The binder covers a surface of the target, an MGMT family protein from Corynebacterium pygosceleis, that is built from loops and neighbouring helices and mixes hydrophobic side chains with glutamates and exposed backbone. The binder is a nanobody, numbered sequentially along its chain rather than by an antibody scheme. Every structure and outcome here is a computed prediction, not a laboratory measurement.

Target: MRRLRRASASIPEGMWASYGDVGAAIGTGARAVGTMLATGAGFTGAHRILRADGTVSEGFRWADDGDDRDPRSLLVAEGVVFTGAGRAARICRMEVDELRALISAPSPPG

Starting nanobody: DVQLVESGGGLVQPGGSLRLSCAASESDFSTYTMAWYRQGPGEQRELVAVITSRGIKKYADSVKGRFTISRDNAKNMVYLLMSNLRPEDTAVYYCNRRNTTPWGQGTQVTVSS

Initially, the nanobody's CDR2 loop lies across the target's P12, M15, I91, M94, E98 and L102. Its CDR1 reaches target E13, and its framework touches target V81 and I91. All changes are to the binder.

Q: Is predicted binding improved by M34→W, R54→G and R98→W?

A: It appears not; binding worsens. In CDR3, R98 only grazes target A77 and E78, whereas tryptophan packs against G14, G79, V80, V81 and C92. In CDR2, glycine gives up R54's contact with target L102. CDR1 position 34 makes no steady contact either way. The contacts alone do not explain the decline, and more packing need not mean a better design.

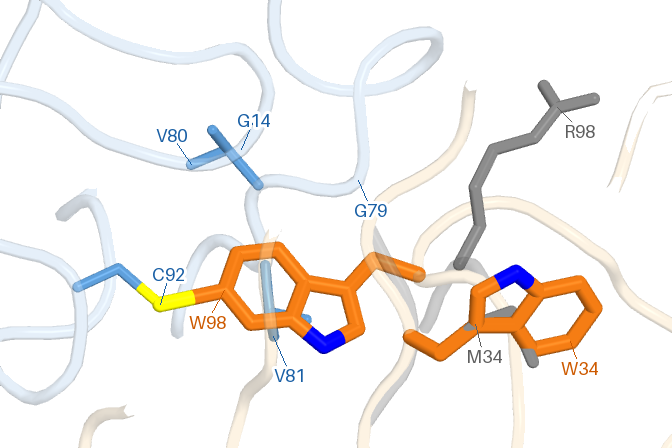
R98→W and M34→W near target G14, G79, V81 and C92, with old side chains gray, new ones orange and target residues blue. Each close-up shows one of several predicted models, with close polar atoms joined by dashes; a bond that most other predictions lack is treated as absent in the text.

Q: Is modelled binding better after Y32→S, R98→W and N99→D, or not?

A: Not. It's far worse, with no reliable binding pose. The original residues only brush the target: CDR1's Y32 at E13, and CDR3's R98 and N99 around A77 to G79. Removing a positive charge and adding a negative one near target E78 may be unfavorable.

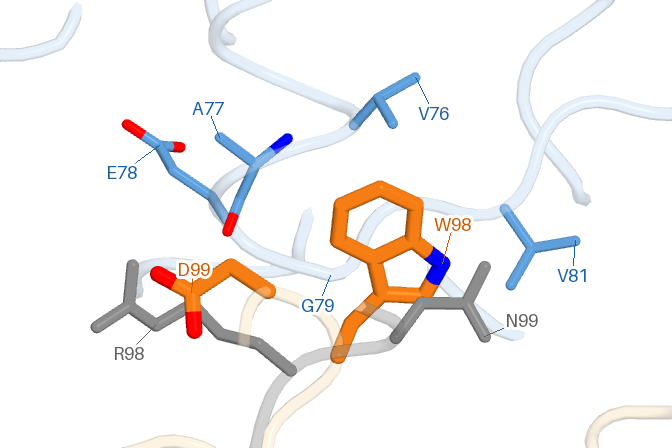
R98→W and N99→D near target V76, A77, E78 and G79.

Q: Is predicted binding preserved in the T52→A, I56→R variant?

A: No, it's greatly reduced, and the binder's placement becomes uncertain. In CDR2, T52 packs against target P12 and M15, and I56 against M94, E98 and L102. Alanine offers less surface, while arginine brings a long, charged chain to a largely hydrophobic patch. Either could be responsible.

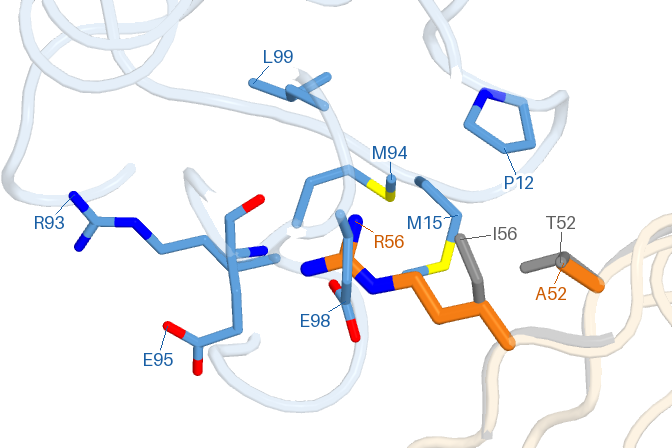
I56→R and T52→A overlaid on the earlier pose, near target P12, M15, M94 and E98.

Q: Is this binder improved by T33→E, T52→D and K58→R?

A: It appears not; predicted binding falls sharply, with no dependable pose. CDR1's T33 hydrogen-bonds to target E13's backbone. CDR2's K58 packs against target M15 and I91, hydrogen-bonds to R93's backbone and forms a salt bridge with E98. Arginine keeps that charge, but the new acids may be poorly suited to sites near E13 and the nonpolar P12 and M15.

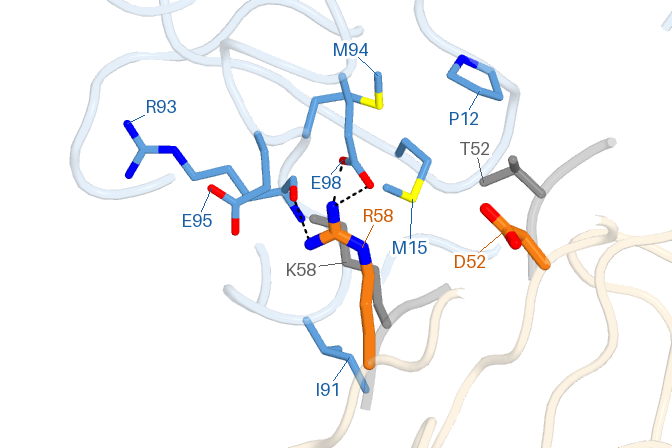
K58→R and T52→D near target P12, M15, I91 and E98.

Q: Is expected binding better after D28→T, R54→D and I56→T, or not?

A: Not. It's much worse, and no convincing complex emerges. CDR1's D28 has no steady contact to lose, but R54 and I56 both rest on target L102. Aspartate and threonine probably cover that hydrophobic area less well, and the added negative charge may be unwelcome near target E98.

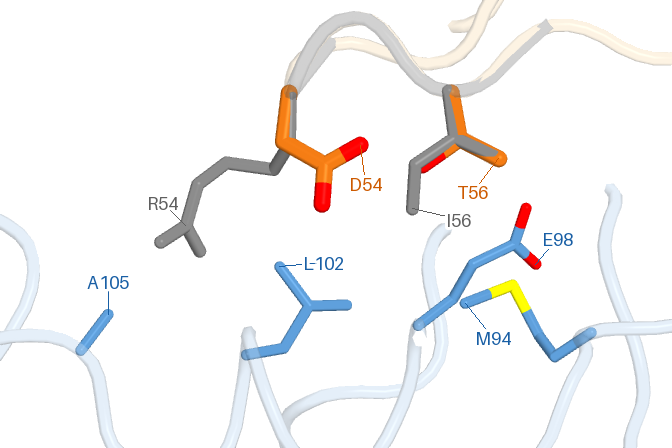
I56→T and R54→D overlaid on the earlier pose, near target M94, E98 and L102.

Q: Is modelled binding preserved in the T33→S, T52→E, Y59→W variant?

A: No, it drops steeply, leaving the pose in doubt. Serine keeps T33's hydroxyl, and CDR2's Y59 only skims target I91. Glutamate at 52 is a plausible culprit, since it puts charge against target P12 and M15, but it is not tested alone.

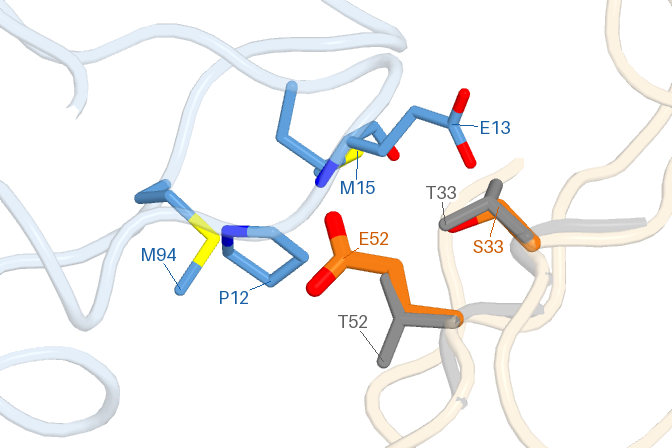
T52→E and T33→S overlaid on the earlier pose, near target P12, E13 and M15.

Q: Is predicted binding improved by T33→H, R54→I and K58→F?

A: It appears not; it worsens greatly, with no trustworthy pose. Isoleucine could suit target L102, but histidine reshapes the side chain that bonds to E13's backbone. Phenylalanine can reproduce neither K58's salt bridge to target E98 nor its hydrogen bond to R93.

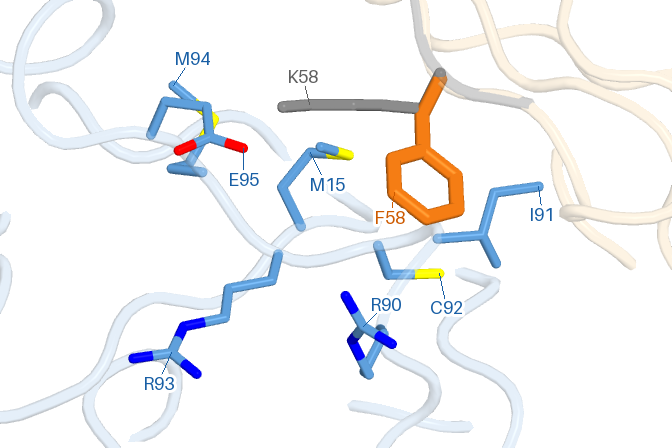
K58→F overlaid on the earlier pose, near target M15, I91 and R93.

Q: Is computed binding better after V50→L, K58→M and R97→H, or not?

A: Not. It's far worse, and the binder finds no clear position. CDR2's V50 packs on target I91, where leucine adds bulk, and CDR3's R97 only grazes E78. Methionine resembles lysine's hydrocarbon stem but lacks its charged tip, suggesting that packing alone may not suffice at 58.

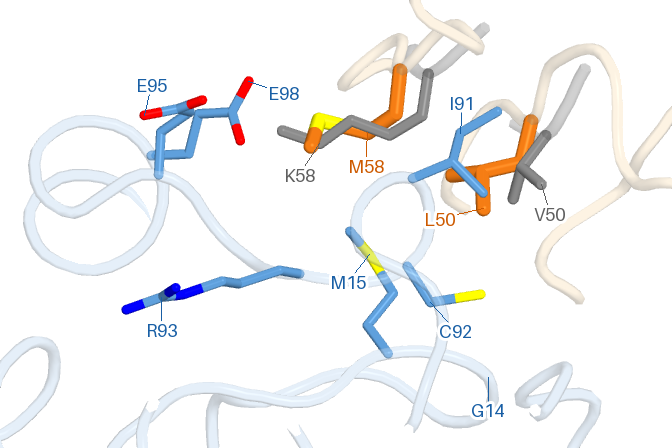
K58→M and V50→L near target M15, I91, R93 and E98.

Q: Is predicted binding preserved in the T33→K, T52→G, Y59→I variant?

A: No, it's heavily reduced, without a reliable pose. Glycine removes the side chain that meets target P12 and M15. Lysine might attract target E13, but T33's bond is to the backbone, where geometry matters. Y59 has only its light touch on I91 at stake.

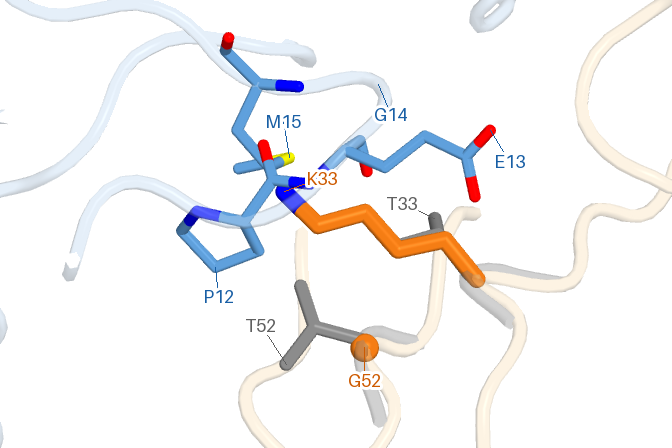
T33→K and T52→G overlaid on the earlier pose, near target P12, E13 and M15.

Q: Is modelled binding improved by K58→N, R98→F and N99→D?

A: It appears not; it falls a long way, and the pose is uncertain. Asparagine lacks the length and charge with which K58 engages target E98. The CDR3 changes again make that loop more negative near target E78. Both effects may contribute.

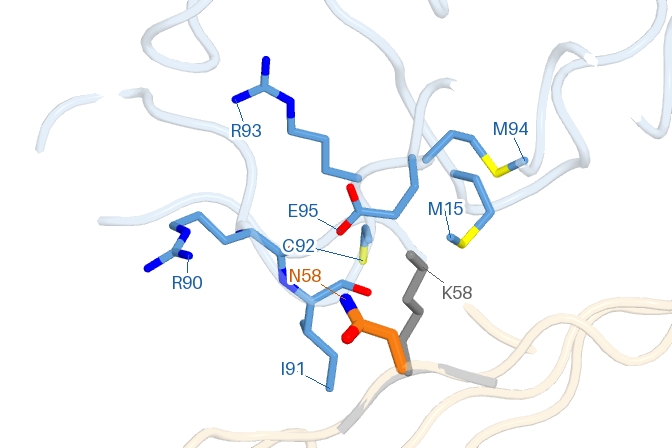
K58→N overlaid on the earlier pose, near target M15, I91 and R93.

Q: Is predicted binding better after T31→N, T52→V and R54→A, or not?

A: Better, yes, and all three changes carry forward. Valine has threonine's branched shape with a methyl in place of the hydroxyl, so it keeps the packing on target P12 and M15 and plausibly suits them better. A54 only brushes L102, so R54's fuller contact seems dispensable. CDR1 position 31 makes no steady contact before or after. The credit cannot be divided.

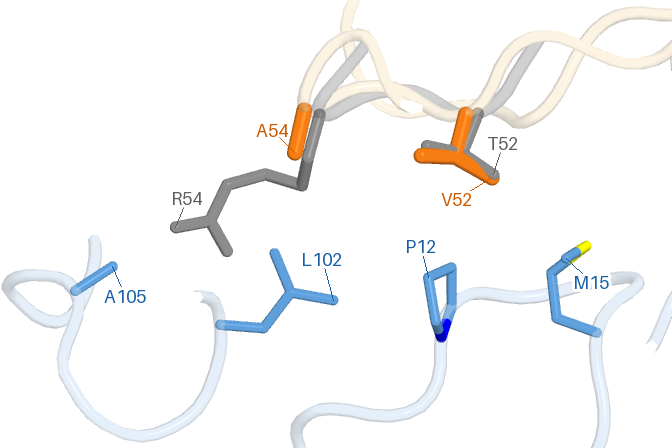
T52→V and R54→A near target P12, M15 and L102.

Q: Is expected binding preserved when the best design so far gains T33→Q, K57→R and T100→S?

A: Preserved and improved, so these changes stay. Glutamine retains the hydrogen bond to target E13's backbone, using a longer, neutral side chain. CDR2 position 57 still has no steady contact, and CDR3 position 100 loses a faint touch on target A77. The contacts leave the gain unexplained.

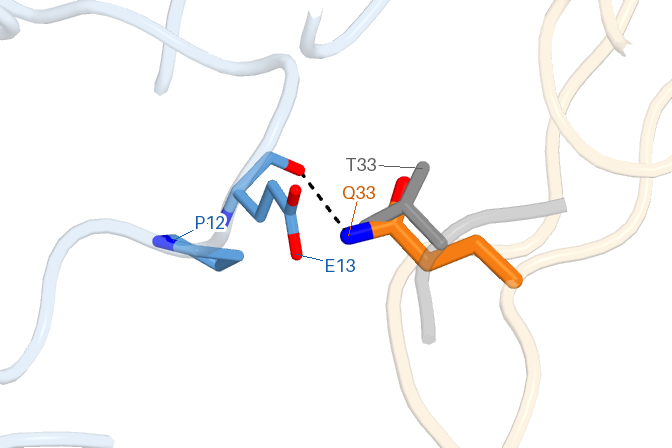
T33→Q near target P12 and E13.

Q: Is predicted binding improved by Y32→G and R97→Y?

A: It appears so, and this becomes the best design so far. Neither position contacts the target steadily, before or after, but the pose shifts. Q33 trades its bond to target E13 for hydrogen bonds to the backbones of G14 and G79, and packs on G14. Binder I56 leaves target L102, and binder D61 loses a salt bridge with target R90. The benefit is probably indirect, perhaps from reseating the loops.

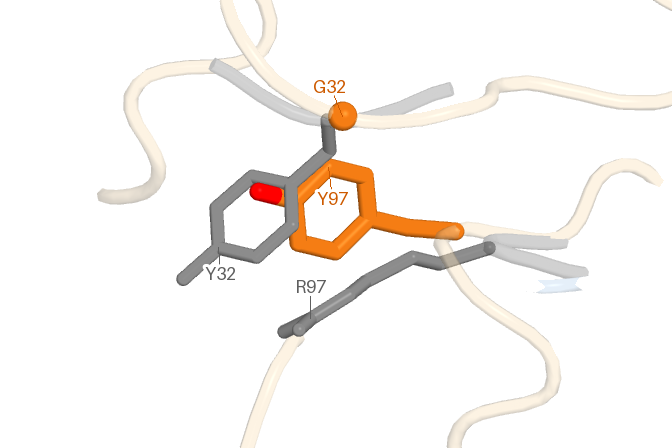
Y32→G and R97→Y, with the old binder overlaid on the new pose and no target residue close enough to draw.

Q: Is modelled binding better after K58→R and R98→S, or not?

A: Not. It's worse. Arginine at 58 keeps all of lysine's contacts. In the best design so far, however, R98 forms a salt bridge with target E13 and packs on E78. Serine retains only the packing, so the missing charge pair is the likelier cause.

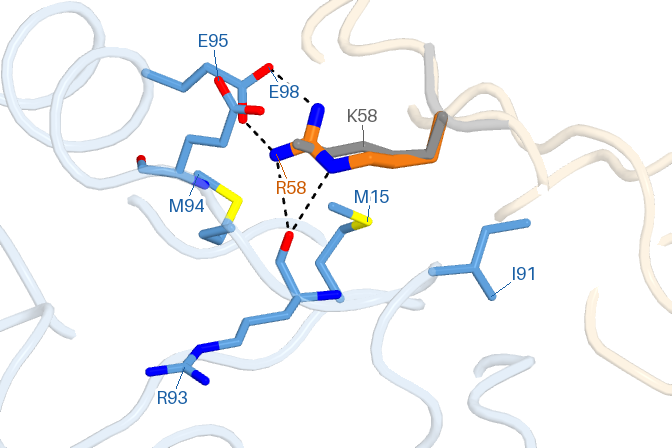
K58→R near target M15, I91, R93 and E98.

Q: Is predicted binding preserved in the N31→T, K58→N, R98→F variant?

A: No, it's drastically reduced, with no dependable pose. N31 now grazes target E13, a minor contact. The other changes remove the positive charges that pair with target E98 and E13, which probably matters more.

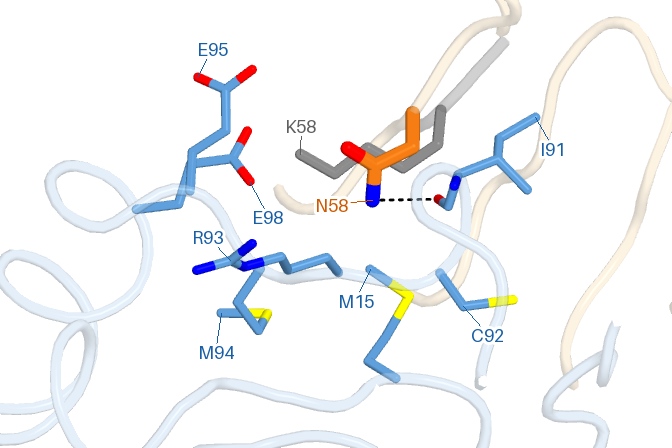
K58→N near target M15, I91, R93 and E98.

Q: Is computed binding improved by Q33→Y, I56→Y and R98→H?

A: It appears not; it worsens greatly, and the pose shifts. Y33 packs on target G79, V81, I91 and C92 but loses glutamine's backbone bonds. Y56 packs on P12, M15 and M94 and hydrogen-bonds to E98. H98 merely brushes V76 and G79, forfeiting the E13 salt bridge. Binder V52, A54 and N99 also lose contacts with target P12, L102 and V76, respectively. The bulky rings may displace a better fit.

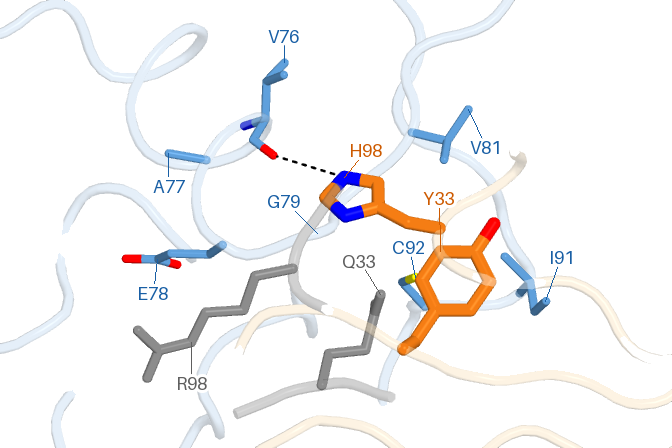
Q33→Y and R98→H near target V76, G79, V81, I91 and C92.

The overall best design carries T31→N, Y32→G, T33→Q, T52→V, R54→A, K57→R, R97→Y and T100→S. It is predicted to bind far better than the start, with a confidently modelled interface.

Final nanobody: DVQLVESGGGLVQPGGSLRLSCAASESDFSNGQMAWYRQGPGEQRELVAVIVSAGIRKYADSVKGRFTISRDNAKNMVYLLMSNLRPEDTAVYYCNYRNSTPWGQGTQVTVSS

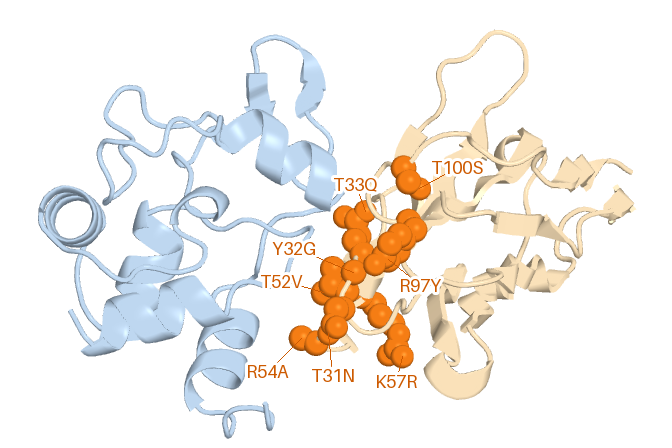
The final complex, with the target pale blue, the binder pale orange and side chains that differ from the start as orange spheres.

For this target, the predictions favor compact hydrophobic residues in CDR2: V52 against target P12 and M15, I56 against M94 and E98, and a small A54 beside L102. Framework Y37 and L47 cover target V81 and I91. They favor long, positive side chains at binder 58 and 98, pairing with target E98 and E13, and neutral amides for exposed backbone: Q33 for target G14 and G79, and N99 for V76, G79 and V80.

The predictions disfavor designs with acidic or tiny residues at 52, aspartate at 99, aromatic rings at 33, or replacements for I56, K58 or R98. Because changes always come in groups, these preferences are inferences rather than isolated effects.